# Binder designs against a Brucella nuclear transport factor 2 family protein

Target sequence: MTSDSKITREIVERFHNAFEQHRPEDLDDLIGDGCVLENTAPAPDGTLYEGREACLTFWKGVASSANLVFKAEEISAIDDRGIIRWQLCWSEHEADRVRGVNIMRVRDGKIVEGLGYVKGADVPIVNRRSPLIAIQDFAAACRRNRAPARGREAKMINKAGYTRIEATSGTVL

Starting binder sequence: SEELEALIKKLREQVDQGNYEEAIQALRDFAKQSKNPQDTIEAAQALITMLREKGADDDVNEVIRILVQFAY

Here is the predicted structure of the unmutated complex.
């Protein structure tokens, strides 16, 4: 590990520890003047925080929130880039957690960029019997270049035993 | 806080009436106006518990989407 990589890892680890230990004051020495944060939310881009003061105000608010539990799955660094794979939990319930990754940049011993990404919460799997309008709209679009018939629709519906997750066009699921 | 306690009462009433979308919207509105992330997080946690009791898993996921803003 290079000396820059060691410094980067140490800074990012201290950053994470401020949240894990709920010590917002530990952030004061870690954040650079030109720091930019792209938050995990809202989709698609995340809220942008520009400058040390804006980033610190947000991050201290999060670190002070005693009912959030942050856990590090992995902290690694290469040169001035640090990566934190994390979990955020809000209860002891197994489903009360999300997982994500932050991509950090460190310069002159300070964090100057934070990019947050989170695995999305589950969306409903479209039931074959759930809203017929959405199913009809999709089927109509697929048949735009064909002459559909009721019998052919019935065959397509039988074939739709394949549409459970093959409708995994990646749009919703 | 008094605002948090009032919100939690409203959430309980809405969930008991089956008005899940209205409950979630009330939480969103609170989150926009609140200066205390801890209050928003506590309200979200309570709402998830209430919705889980009703088996409203899609609505639980919607509340989780509000919580992800509090990642670092």
């Amino acid at each position: 590990m290079t000396s820059d990589s060691k410094i980067t890892r140490e800074i990012v680890e201290r950053f994470h520890n401020a949240f894990e230990q709920h010590r917002p004051e530990d952030l004061d020495d870690l954040i650079g003047d030109g720091c930019v944060l792209e938050n995990t939310a809202p989709a698609p881009d995340g809220t942008l925080y520009e400058g040390r003061e804006a980033c610190l105000t947000f991050w201290k608010g999060v670190a002070s929130s005693a009912n959030l539990v942050f856990k590090a799955e992995e902290i690694s660094a290469i040169d001035d880039r640090g990566i934190i794979r994390w979990q955020l939990c809000w209860s002891e319930h197994e489903a009360d957690r999300v997982r994500g990754v932050n991509i950090m940049r460190v310069r002159d011993g300070k964090i100057v960029e934070g990019l947050g990404y989170v695995k999305g919460a589950d969306v409903p799997i479209v039931n074959r019997r759930s809203p017929l309008i959405a199913i009809q709209d999709f089927a109509a679009a697929c048949r735009r270049n064909r002459a559909p018939a009721r019998g052919r629709e019935a065959k397509m519906i039988n074939k739709a035993g394949y549409t459970r997750i093959e409708a995994t066009s990646g749009t919703v699921l | 806080s008094e605002e948090l306690e009032a919100l939690i009462k409203k959430l309980r009433e809405q969930v008991d009436q089956g008005n899940y979308e209205e409950a979630i919207q009330a939480l969103r509105d609170f989150a926009k106006q609140s200066k205390n992330p801890q209050d928003t997080i506590e309200a979200a946690q309570a709402l998830i518990t209430m919705l889980r009791e009703k088996g409203a898993d899609d609505d639980v996921n919607e509340v989780i989407r509000i919580l992800v803003q509090f990642a670092y």

All structures here were computed rather than measured, as was every verdict on whether a swap strengthened, weakened or maintained binding.

## 1. I24V

Swapping I24 for valine left predicted binding about level. Neither side chain, in the binder's second helix, made lasting contact with the target. The starting sequence remained the working design.

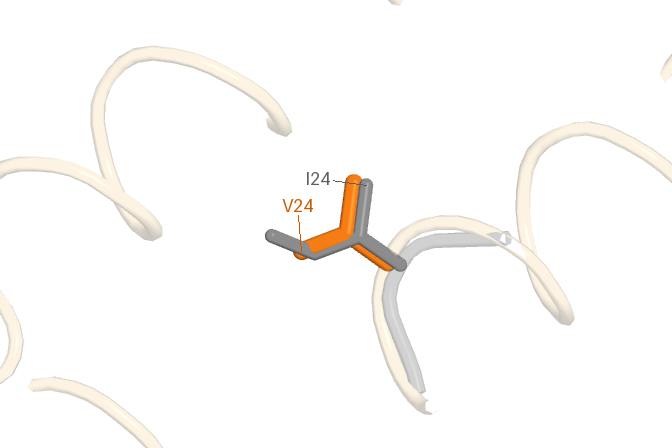
I24V with the old binder overlaid on the new pose, the old side chain in gray and the new in orange; target residues, blue in these close-ups, are too distant to appear. Here and below, any dashes link polar atoms that lie close in one sampled model; the text goes by what most predictions agree on, which may be fewer bonds.

## 2. R52V, N61Q and Y72N

This design came out far behind in the prediction and was dropped. It could not be placed reliably on the target, so only the old contacts offered clues. Binder R52 had formed a salt bridge with target D96, and N61 had hydrogen-bonded to the backbone of target D122. The binder's terminal Y72 had nestled among target F15, H16, F19, F70, I84, W86 and N102. A small polar asparagine probably could not fill that largely aromatic pocket, though any of the swaps may have contributed.

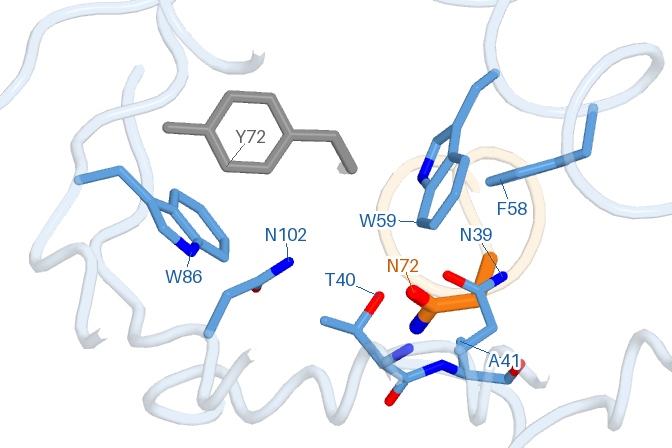
Y72N overlaid on the earlier design's pose, with target residues including F58, W59, W86 and N102.

## 3. I48Q

Glutamine at position 48 was expected to hurt and was set aside. In the binder's third helix, I48 had rested against target W90. Glutamine hydrogen-bonded to that tryptophan instead, while binder N61 lost touch with target A121. In these surroundings, the new bond apparently did not repay the lost nonpolar contact.

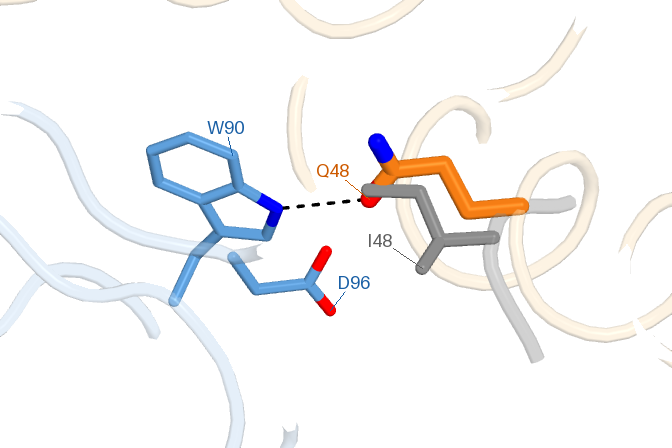
I48Q beside target W90 and D96.

## 4. A71L

A71L fell far behind in the prediction, so alanine stayed. Near the binder's tip, A71 had touched target W86, and leucine reached L88 and V118 as well. The added contacts did not explain the loss, although a bulkier side chain may have crowded this stretch of the target's strands.

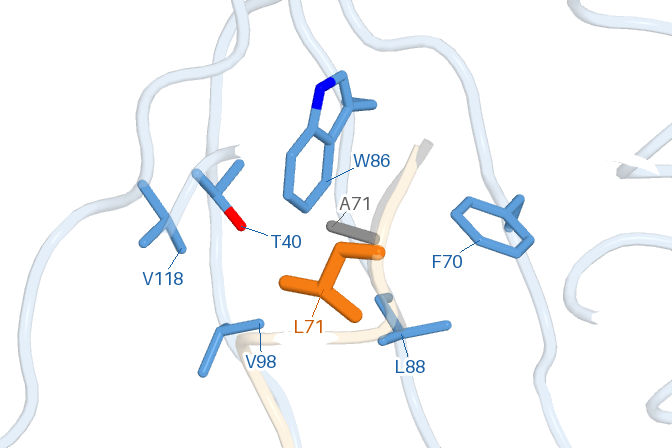
A71L among target residues including W86, L88 and V118.

## 5. I41Y and V68I

Together, I41Y and V68I were expected to hurt badly, and neither was kept. Binder I41 had met target L68, whereas tyrosine also reached N67 and W90 and hydrogen-bonded to the backbone of C89. In the binder's fourth helix, isoleucine at 68 preserved valine's backbone bond to target T40 and its contact with V118, but lost V98. Either larger residue may have fitted poorly.

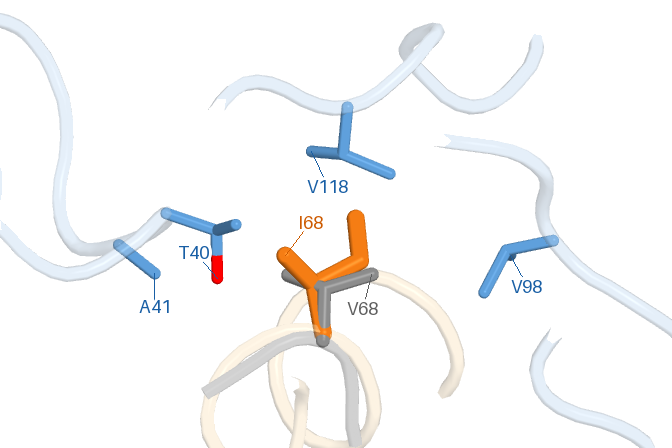
V68I with target T40, A41, V98 and V118.

## 6. Y72P

Proline at the binder's last position came out behind in the prediction and was discarded. It still touched target F19, F70 and W86 and kept a backbone bond to N102, while binder A71 gained contact with target T40. However, tyrosine's contacts with F15, H16 and I84 disappeared, along with its hydrogen bonds to H16 and W59. The pocket seemed to favor a large ring with a polar tip.

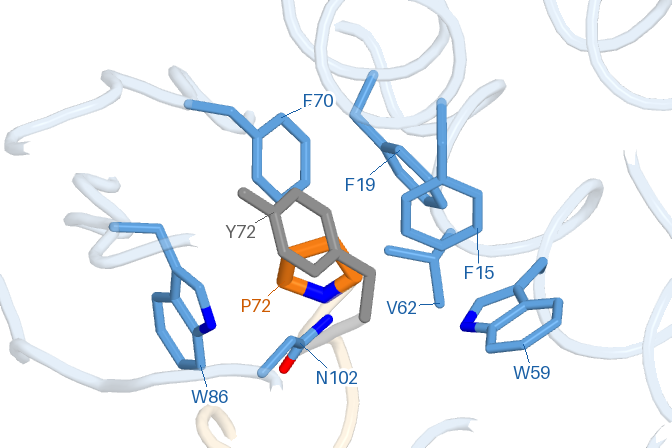
Y72P among target residues including F15, F19, F70, W86 and N102.

## 7. I41H, R52T and Q69N

The prediction put this combination far behind, with no dependable bound arrangement, and the working design stood. Binder I41 had supplied a nonpolar contact with target L68, R52 the salt bridge to target D96, and Q69 a backbone bond to target N39. Threonine could not replace arginine's charge and histidine was more polar than isoleucine, but the cause could not be isolated.

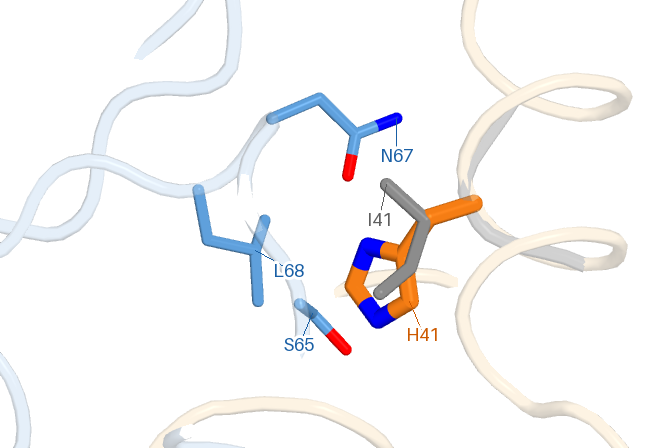
I41H overlaid on the earlier design's pose, near target S65, N67 and L68.

## 8. F70P

F70P was expected to hurt severely and was not retained. The binder's F70 had only grazed target V62, L68, F70 and L88, yet the proline version had no trustworthy placement. Proline lacks the backbone NH that a helix uses for hydrogen bonding, so it may have distorted the end of the fourth helix and displaced the neighboring A71 and Y72.

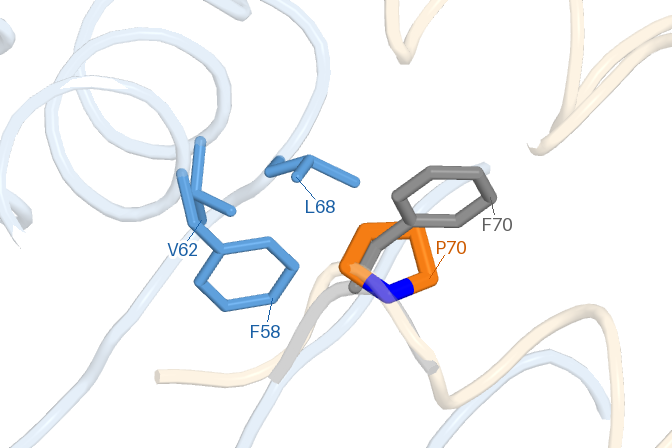
The binder's F70P swap near target F58, V62 and L68.

## 9. E42Q

Changing E42 to glutamine made little difference to the prediction. Both residues, in the binder's third helix, merely brushed target N67, suggesting that the charge mattered little there. The working design was still the starting sequence.

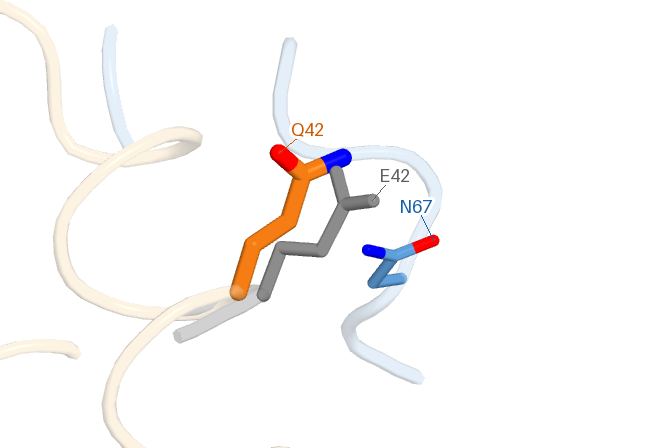
E42Q beside target N67.

## 10. P37I and Q38P

This pair came out ahead in the prediction and became the working design. Binder P37 had touched only target G61, while isoleucine also reached the hydrophobic F58 and V62 on the same helix. Q38 had skimmed target residues S64 to N67, whereas proline settled against S64 and S65. Proline is often tolerated in a helix's first turn, where these swaps sat. Closer packing plausibly explained the gain, but neither swap was tested alone.

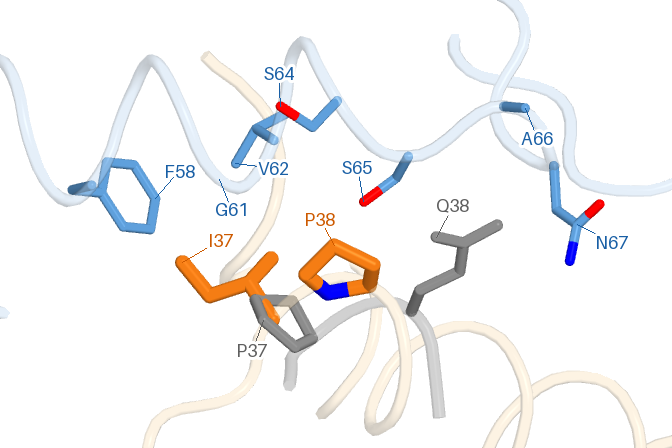
P37I and Q38P facing target residues including F58, G61, V62, S64 and S65.

## 11. Q45I

Isoleucine at position 45 was expected to help and joined the working design. In the binder's third helix, Q45 had leaned on target W90 and hydrogen-bonded to its backbone and to N67. Isoleucine gave up those bonds and lay against both residues. Binder P38 also gained target G61 and I41 gained S65, although N61 lost A121. A nonpolar surface beside the tryptophan was apparently worth more than the polar bonds, which had to compete with water.

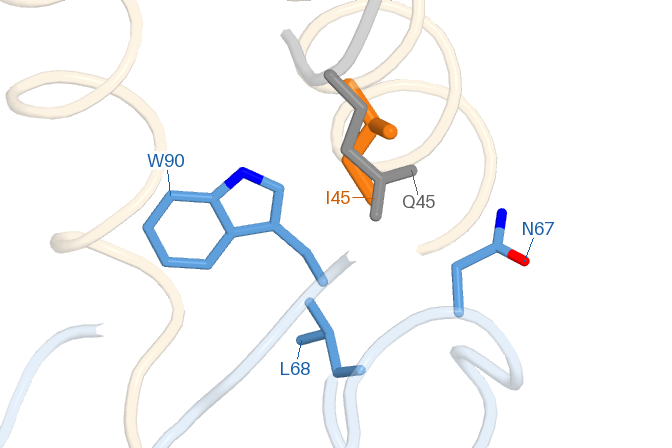
Q45I with target N67, L68 and W90.

## 12. I41F and I48V

These swaps landed behind the working design in the prediction and were left out. Phenylalanine at binder position 41 added target V62 to the existing S65 and L68 contacts. The shorter valine at 48 scarcely reached target W90, and binder I45 lost target N67. New contacts from binder N61, R65 and A71 evidently did not compensate. Looser contact with W90, extra bulk at 41, or both could have been responsible.

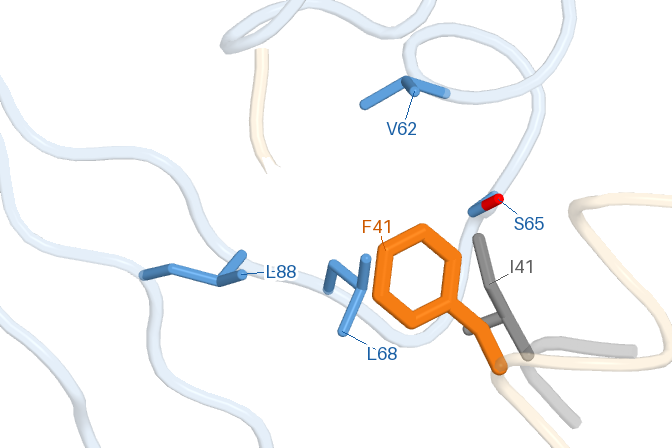
I41F with target V62, S65, L68 and L88.

## 13. A71P

A71P was expected to hurt, and alanine was again retained. Proline kept the contact with target W86 and added T40, so lost contacts were not the explanation. As with leucine, the site may have lacked room, or proline may have constrained the backbone leading into binder Y72.

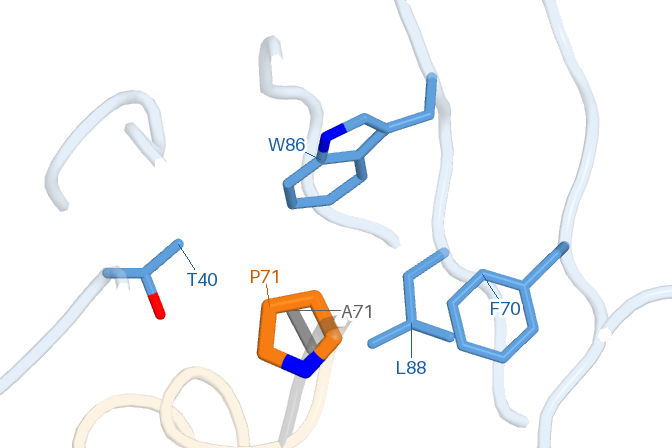
A71P with target T40, F70, W86 and L88.

## 14. R28F, E62M and R65A

This design came out behind in the prediction and went no further. Binder R28, in the second helix, and R65, in the fourth, had no persistent target contact in the working design. E62M removed a negative charge near target E166, which might have eased repulsion, but none of the replacements engaged the target steadily. The binder shifted position, and the contacts gave no clear reason for the loss.

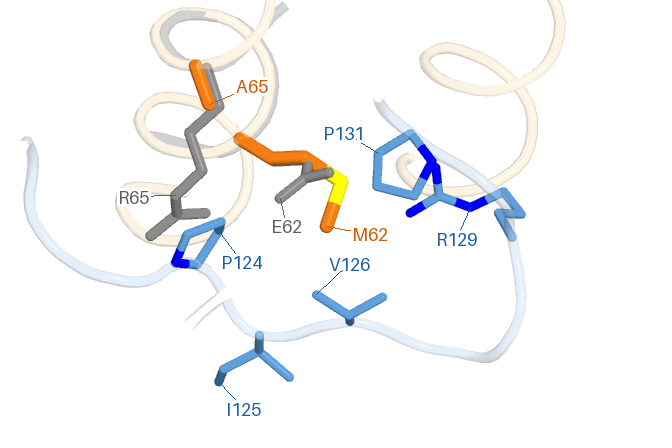
E62M and R65A with the old binder overlaid on the new pose, near target P124, I125, V126, R129 and P131.

## 15. I48Q, I64K and Q69G

These swaps were together expected to help, and all entered the working design. Binder I64 had touched target W90. Lysine kept that contact, added A121 and hydrogen-bonded to the backbones of A95, R97 and A121. Its long hydrocarbon stem and charged tip plausibly suited a tryptophan bordered by backbone carbonyls.

Binder Q48 again traded packing for a hydrogen bond to target W90, and G69 kept the backbone bond to target N39 while losing A41. As the binder shifted, its R52 gained a hydrogen bond to target H93 and its N61 engaged D122 and the backbone of V123, while its I41 lost S65. I48Q alone had been expected to hurt in design 3, so its effect either depended on context or was outweighed here. Lysine was a likely contributor, but no design isolated it.

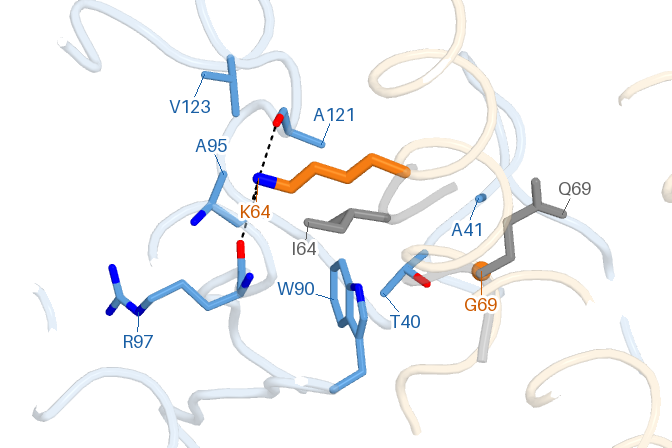
I64K and Q69G with target residues including A41, W90, A95, R97 and A121.

## 16. G69N

Asparagine at position 69 finished roughly even in the prediction, so glycine stayed. It preserved the backbone bond to target N39 and regained contact with A41, while binder F70 lost target F58. The backbone probably mattered more than the side chain here.

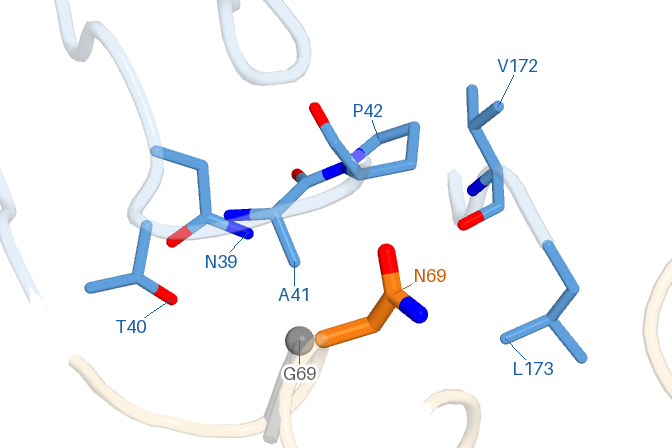
G69N with target residues including N39, T40, A41 and P42.

## The resulting binder

Design 15 was the best overall, carrying P37I, Q38P, Q45I, I48Q, I64K and Q69G. It came out far ahead of the starting binder in the prediction, with a confidently modelled interface.

Final binder sequence: SEELEALIKKLREQVDQGNYEEAIQALRDFAKQSKNIPDTIEAAIALQTMLREKGADDDVNEVKRILVGFAY

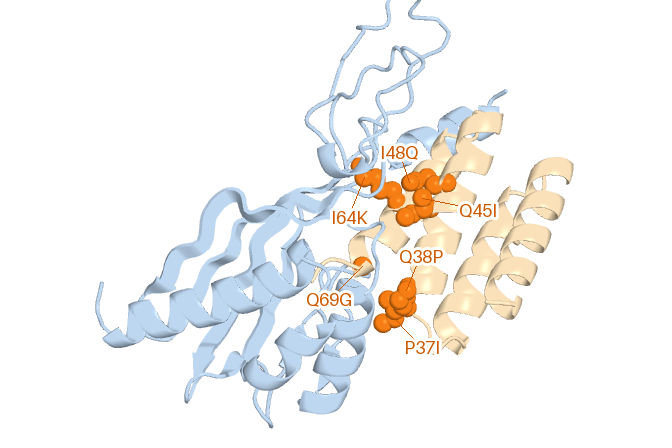
The final complex, with the target in pale blue, the binder in pale orange and side chains that differ from the start as orange spheres.

## What the predictions favored for this target

At the binder's tip, the predictions favored tyrosine at 72 in the target pocket lined by F15, H16, F19 and W86, preceded by a small alanine at 71 and phenylalanine at 70. Binder positions 68 and 69 supplied backbone bonds to target T40 and N39, with valine fitting at 68 and glycine or asparagine serving about equally at 69.

Along the binder's third helix, the preferred pattern was isoleucine at 37 and proline at 38 against the target's F58 to S64 stretch, and isoleucine at 41 against target L68. Target W90 was surrounded by binder I45, Q48, K64 and L67, with nonpolar packing favored at 45. Lysine at 64 also reached the nearby target backbone, but it and Q48 were supported only as a set with G69. Binder R52 paired with target D96 throughout the improvements, and N61 and R65 engaged target D122 in the final model.

The predictions argued against proline at binder positions 70 to 72, leucine at 71, and I48Q by itself. Designs that put an aromatic ring at 41 or removed R52 also fell behind, though always with other swaps present. Additional contacts alone were a poor guide to predicted binding.